# Side-chain replacements in a minibinder against a bacterial histidine kinase

The target was a bacterial histidine kinase, possibly a single domain of it.

Target sequence: MLKKILIVDDSPVARLILKKCLPQDRDFTFLDAGNGQEGVEIFEKENPDLVFMDLTMPVMNGMQALEIIKKKNNNALVIVVTADIQSKSLMEVAKLGALMVLKKPPTQEKAEKAIRKAEEAFSERGSI

Starting binder: SKSRLVIRLDWHDSEGNTLLLEIDKDLDDGSNVRIGILSTQPIDQEIVEEMRRKVLGATRDELIEAAMQLIKDIGLKDEDIQEMEFRLYN

This is the structural model for those sequences.
Amino acid sequence: MLKKILIVDDSPVARLILKKCLPQDRDFTFLDAGNGQEGVEIFEKENPDLVFMDLTMPVMNGMQALEIIKKKNNNALVIVVTADIQSKSLMEVAKLGALMVLKKPPTQEKAEKAIRKAEEAFSERGSI
Amino acid sequence: SKSRLVIRLDWHDSEGNTLLLEIDKDLDDGSNVRIGILSTQPIDQEIVEEMRRKVLGATRDELIEAAMQLIKDIGLKDEDIQEMEFRLYN
């Protein structure tokens, strides 16, 4: 069952907004990171079930963090949340293996759908 | 194991216009591609048919490029894309 969620965004307000958009009928444990490097460190330490990753961080970008995370665990579930949707960014995010991209700020409907997609993917990862 | 690649794109603007696109490709049978488009405004069928031809035999990256090209060809802004999903089913 998907429980541990890492949110990587340099804006504490953006992290709070996302948490409020997620389904409230789940018992999630949230982990916060303020930049890509902190996100990678928490991913390694805590092994979250799902990562929400902002791309628009000025120092350590989320694209680099996504690449590192997927290299460490090819099955890691990462949803990108970004204010800046561009064709080039979408192609790169897809090549690196993100599950999906959401425009920031996501609506509650979009966040609930994203969680359902992540839950489907999580259940398919089962160890054999 | 049978694999499917699903690309979904959800676009809408501030005026209430929407476009939903789904491309569903069977990776075991490259000729089996399903395309669904739901739009509040009419789309030039020549643009749709050009995309359909492009996705036959397309790689994953080429499918994503085709979806983005459709948005561009019908004059929609990238900034109004709300969601894009890149799901590989095994």

All structures and binding outcomes here were computed, not measured.

## 1. p.Arg8Lys/p.Glu83Asp/p.Phe86Met

Binder Arg8 lay near target Lys117. On the binder's fourth strand, Glu83 formed salt bridges with target Lys110 and Lys113, while Phe86 rested against target Ala94, Met100 and Val101. The variant was dropped, being predicted to bind far worse. No reliable complex emerged, leaving the responsible replacement unclear.

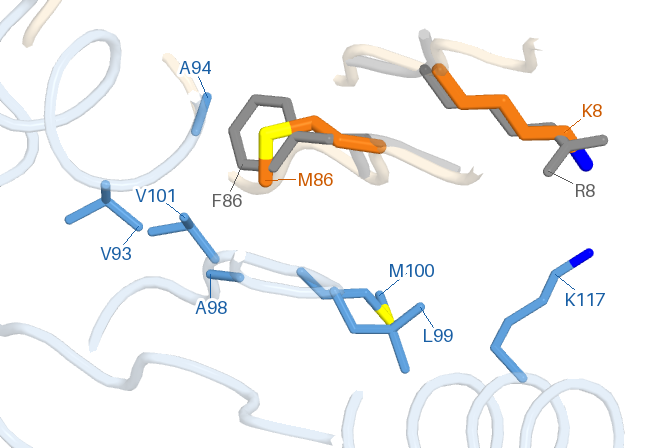
Binder p.Phe86Met and p.Arg8Lys (old side chains gray, new orange), with target residues in blue, including Ala94, Met100 and Lys117. These views use one predicted model apiece and draw its polar contacts as dashes; the text goes by what most predictions agree on, which may be fewer bonds.

## 2. p.Met68Ile/p.Asn90Arg

Met68, on the binder's second helix, touched target Ser87 and Leu90; the binder's terminal Asn90 had no consistent partner. Predicted association was favored over the parent sequence, and both replacements were kept. Ile68 additionally reached target Met91, and binder Ile64 gained target Ala94, whereas Arg90 only grazed target Asn75. Better helix packing was a plausible cause, though not isolated.

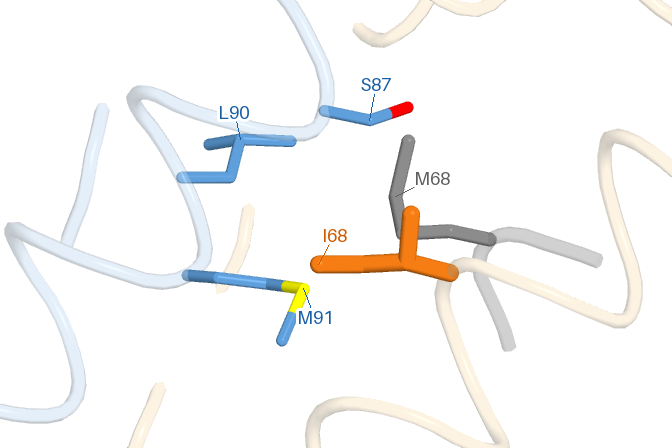
Binder p.Met68Ile with target Ser87, Leu90 and Met91.

## 3. p.Met84Leu

Binder Met84, on the fourth strand, touched target Leu90 and shared a backbone hydrogen bond with target Val101. The variant's modelled affinity was lower than that of the parent sequence. Leucine preserved both interactions, but binder Ile81 lost target Ile85, while binder Phe86 gained target Ala98 and Leu99. Flexible methionine may have fitted better than branched leucine.

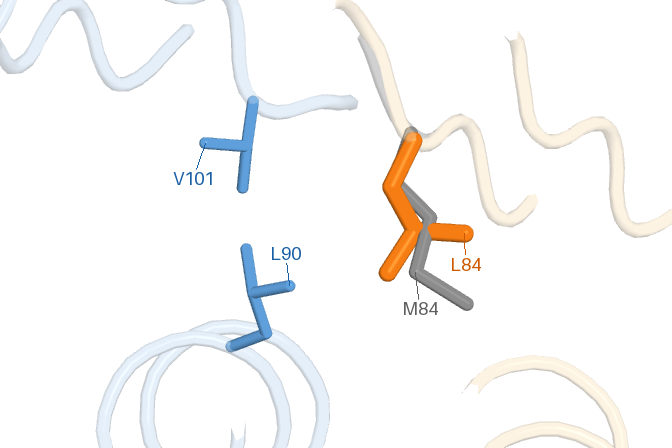
Binder p.Met84Leu with target Leu90 and Val101.

## 4. p.Glu79Trp/p.Tyr89Glu

Binder loop residue Glu79 hydrogen-bonded through its backbone to target Lys103, and Tyr89 brushed target Glu120 and Glu124. Predicted affinity diminished versus the parent sequence. Trp79 retained the backbone bond, but binder Arg87 lost target Ala121. Glu89 put a negative charge near target Glu124, which perhaps contributed.

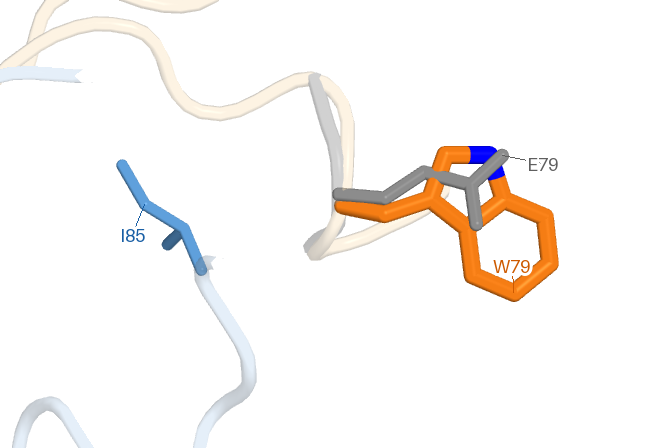
Binder p.Glu79Trp with target Ile85.

## 5. p.Arg60Glu/p.Glu79Met/p.Asp80Pro

Binder Arg60 hydrogen-bonded to the backbone of target Ala94. The binder's Glu79 backbone engaged target Lys103, which Asp80 skimmed. Expected to bind far worse, this design was discarded. It had no dependable placement on the target. Glutamate could not donate arginine's hydrogen bond, and proline may have distorted the loop.

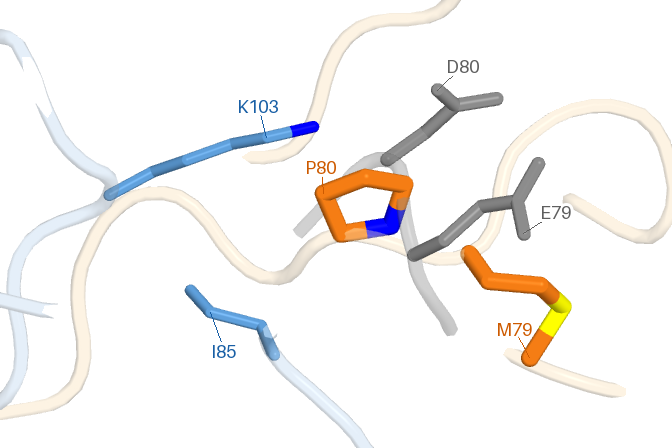
Binder p.Glu79Met/p.Asp80Pro overlaid on the parent's pose, with target Ile85 and Lys103.

## 6. p.Asp61Lys/p.Asp78Ser/p.Gln82Arg

In the binder, Asp61 touched target Lys95, Asp78 hydrogen-bonded to target Ser87, and Gln82 paired backbones with target Lys103. Computed association was disfavored relative to the parent sequence. Lys61 and Ser78 lost those interactions. Arg82 kept its backbone bond but brought positive charge against target Lys103, so repulsion may have added to the cost.

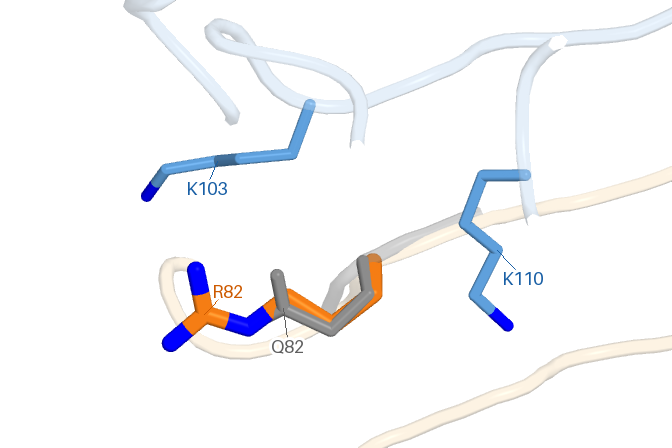
Binder p.Gln82Arg with target Lys103 and Lys110.

## 7. p.Ile68Trp/p.Phe86Ile

Binder Ile68 sat against target Ser87, Leu90 and Met91, and Phe86 against target Ala94, Met100 and Val101. Predicted affinity was far lower than the parent sequence's, with no credible binding geometry. Tryptophan may have crowded the helix contact, or isoleucine may have underfilled the ring's space.

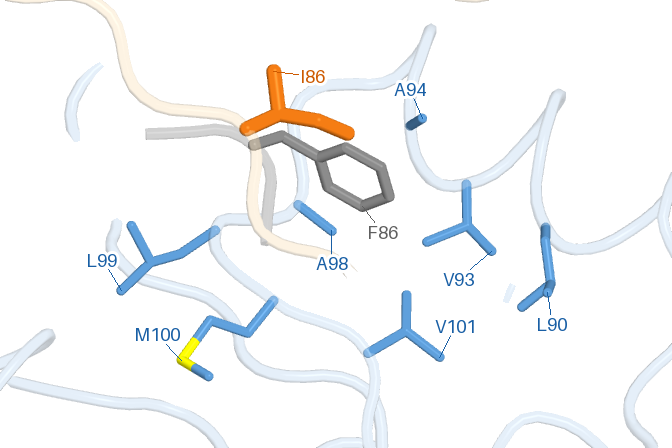
Binder p.Phe86Ile with target residues including Leu90, Ala94, Met100 and Val101.

## 8. p.Glu15Lys/p.Glu83Val/p.Arg90Gln

Binder Glu83 touched target Met100 and Leu102 and bridged to target Lys110 and Lys113. Binder Glu15 lacked a regular partner, and Arg90 grazed target Asn75. Predicted affinity improved, and this design became the parent sequence. Val83 lay against target Leu102 and Lys110 without salt bridges, while Lys15 and Gln90 made no lasting contact. Valine's preference for strands might have offset the lost bridges, but the contacts did not explain the gain.

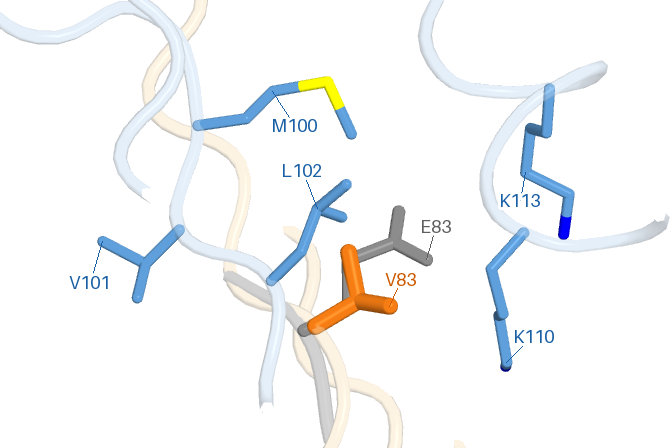
Binder p.Glu83Val with target Met100, Val101, Leu102, Lys110 and Lys113.

## 9. p.Asp61Asn

Asp61, on the binder's second helix, leaned on target Lys95. The prediction showed neither gain nor loss, so the parent sequence stayed. Asn61 only brushed target Met91 and Lys95, and binder Glu65 lost target Met91. The aspartate's charge appeared dispensable here.

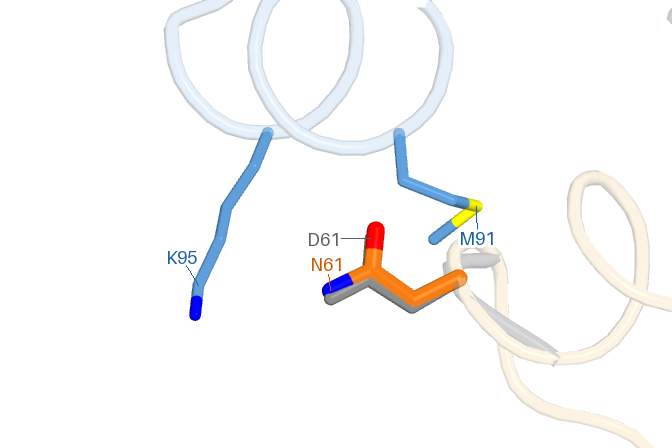
Binder p.Asp61Asn with target Met91 and Lys95.

## 10. p.Asp61Asn/p.Ile68Met/p.Asp80Asn

Binder Asp61 touched target Lys95, Ile68 covered target Ser87, Leu90 and Met91, and Asp80 skimmed target Lys103. Modelled association was strongly disfavored relative to the parent sequence. Met68 did not reach target Met91, although Asn61 did, and binder Lys72 and Asp78 lost hydrogen bonds to target Ser87. Together with designs 2 and 9, this pointed toward the loss of isoleucine, without excluding p.Asp80Asn.

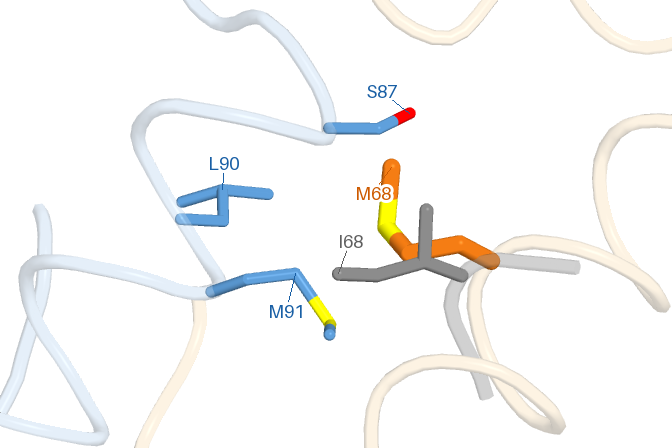
Binder p.Ile68Met with target Ser87, Leu90 and Met91.

## 11. p.Leu56Lys/p.Asp61Asn/p.Val83Glu

Binder loop residue Leu56 had no stable target contact, Asp61 met target Lys95, and Val83 met target Leu102 and Lys110. Computed affinity seemed about the same, and the parent sequence remained. Glu83 recovered its salt bridges to target Lys110 and Lys113, while Lys56 and Asn61 made little or no contact. Apparently either valine or glutamate could serve at position 83.

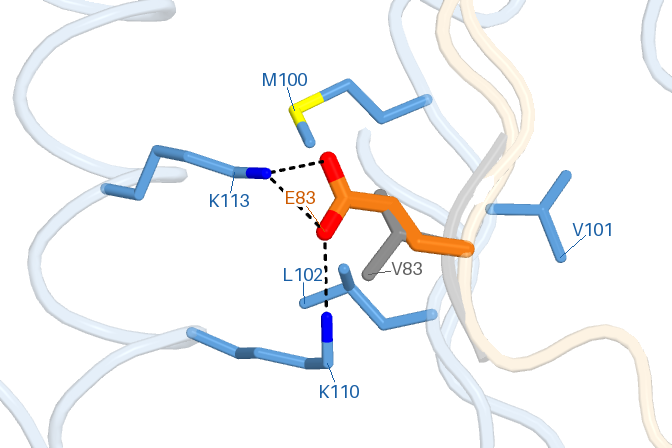
Binder p.Val83Glu with target Met100, Val101, Leu102, Lys110 and Lys113.

## 12. p.Asp78Phe

Asp78, in the loop before the binder's fourth strand, hydrogen-bonded to the side chain and backbone of target Ser87. Predicted affinity improved greatly over the parent sequence, and the replacement was carried forward. Phe78 lay across target Gln86, Ser87 and Leu90. Covering that partly nonpolar patch probably outweighed hydrogen bonds for which water could compete.

The helix contacts shifted too. Binder Glu65 gained a salt bridge to target Lys95, and binder Arg60 switched from the backbone of target Ala94 to that of Lys95, while binder Ile64 and Ile68 gave up some packing.

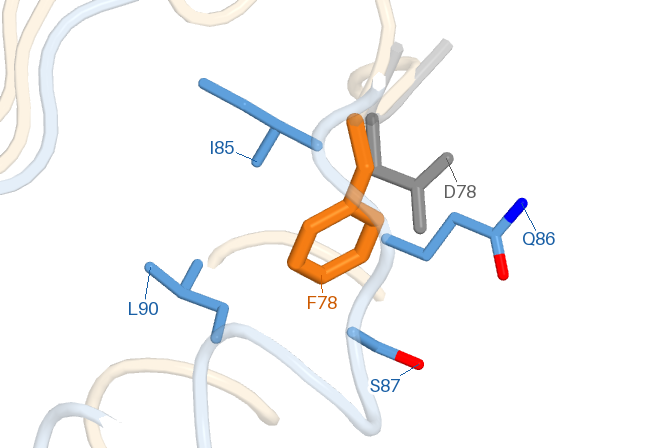
Binder p.Asp78Phe with target Ile85, Gln86, Ser87 and Leu90.

## 13. p.Glu65Met

Binder Glu65 touched target Met91 and paired its charge with target Lys95. The variant was predicted to bind far worse than the parent sequence and was dropped. Met65 kept only target Met91, and binder Arg60 returned to target Ala94. Binder Val83 and Phe86 also lost packing, suggesting that the salt bridge had helped seat the wider interface.

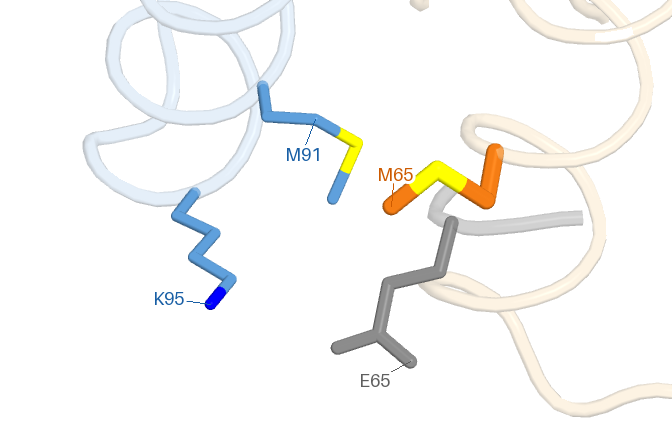
Binder p.Glu65Met with target Met91 and Lys95.

## 14. p.Asp61Pro/p.Tyr89Ala

Binder Asp61 contacted target Lys95, and Tyr89 now rested on target Glu124. Predicted association was heavily disfavored relative to the parent sequence. Both new residues scarcely reached the target, and binder Arg60, Phe78 and Phe86 lost contacts. Proline may have disturbed the helix, while alanine removed the ring's packing surface.

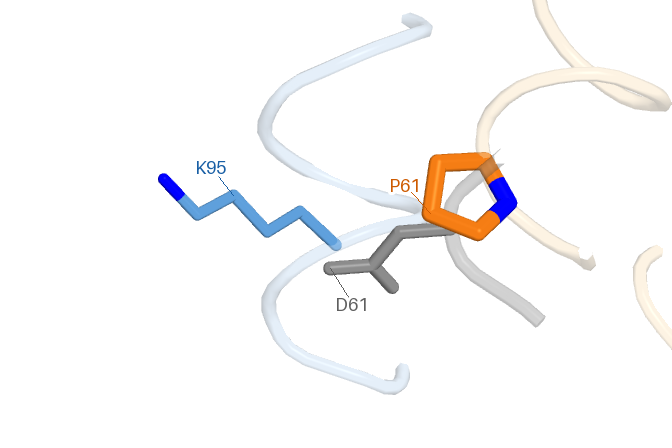
Binder p.Asp61Pro with target Lys95.

## 15. p.Lys72Tyr/p.Glu85Met/p.Phe86Arg

Binder Lys72 grazed target Ser87, Glu85 touched target Met100 and bridged to target Lys117, and Phe86 lay against target Leu90 and Ala94. Expected affinity was much lower than the parent sequence's. No trustworthy complex resulted, possibly because arginine put charge into a nonpolar site or because methionine removed the salt bridge.

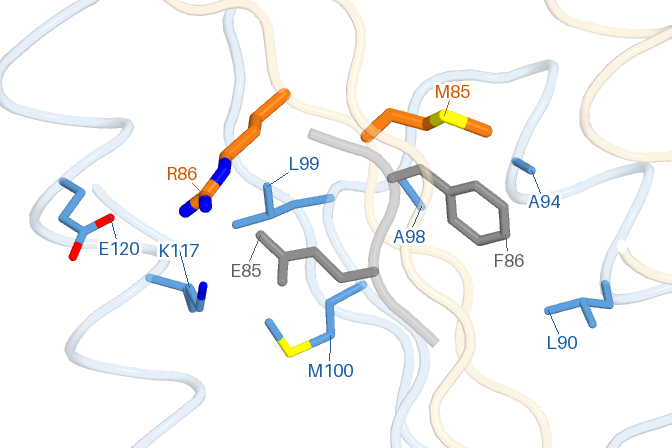
Binder p.Glu85Met/p.Phe86Arg overlaid on the parent's pose, with target residues including Leu90, Ala94, Met100 and Lys117.

## 16. p.Asp10Gln/p.Ile64Gln/p.Phe86Trp

Asp10, on the binder's first strand, formed a salt bridge with target Lys110. Binder Ile64 and Phe86 shared target Ala94, with Phe86 also touching target Leu90. Predicted affinity fell sharply versus the parent sequence, and the binding geometry was unresolved. Lost charge pairing, a polar group amid nonpolar packing or an oversized ring could each have contributed.

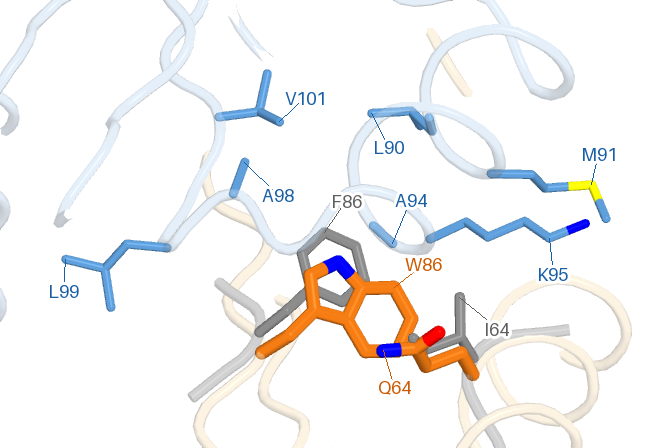
Binder p.Ile64Gln/p.Phe86Trp with target residues including Leu90, Met91, Ala94 and Val101.

## What the predictions favored

Design 12 was the best overall, predicted to bind far better than the start. It carried p.Glu15Lys/p.Met68Ile/p.Asp78Phe/p.Glu83Val/p.Asn90Gln.

Final binder: SKSRLVIRLDWHDSKGNTLLLEIDKDLDDGSNVRIGILSTQPIDQEIVEEMRRKVLGATRDELIEAAIQLIKDIGLKFEDIQVMEFRLYQ

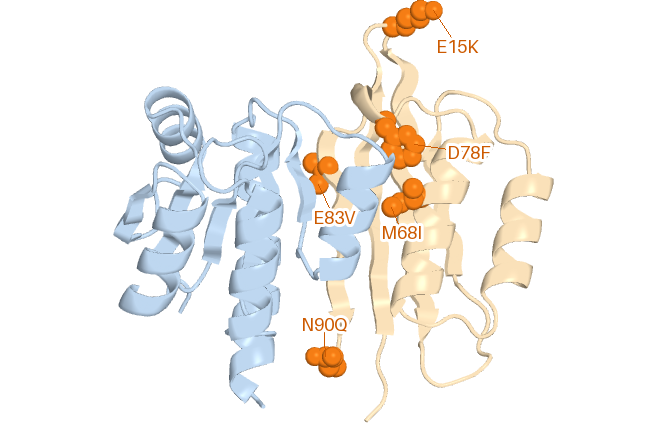
The final complex, with the target pale blue, the binder pale orange and side chains differing from the start as orange spheres.

The predictions favored a binder strand whose Gln82, Met84 and Phe86 paired backbones with target Lys103, Val101 and Leu99. Binder Ile64, Ile68, Phe78, Met84 and Phe86 supplied nonpolar cover for the target helix around Leu90, Met91 and Ala94. Single replacements supported phenylalanine at binder position 78, methionine at 84, and glutamate at 65 opposite target Lys95. Binder Asp10 and Glu85 also faced target lysines, and binder Arg87 faced target glutamates, though none was tested alone. Binder position 83 accepted valine or glutamate, and 61 aspartate or asparagine.

The predictions argued against leucine at binder position 84 and methionine at 65. Less certainly, since these came with other replacements, they disfavored exchanging binder Phe86, placing proline at 61 or 80, and bringing like charges near target Lys103 or Glu124.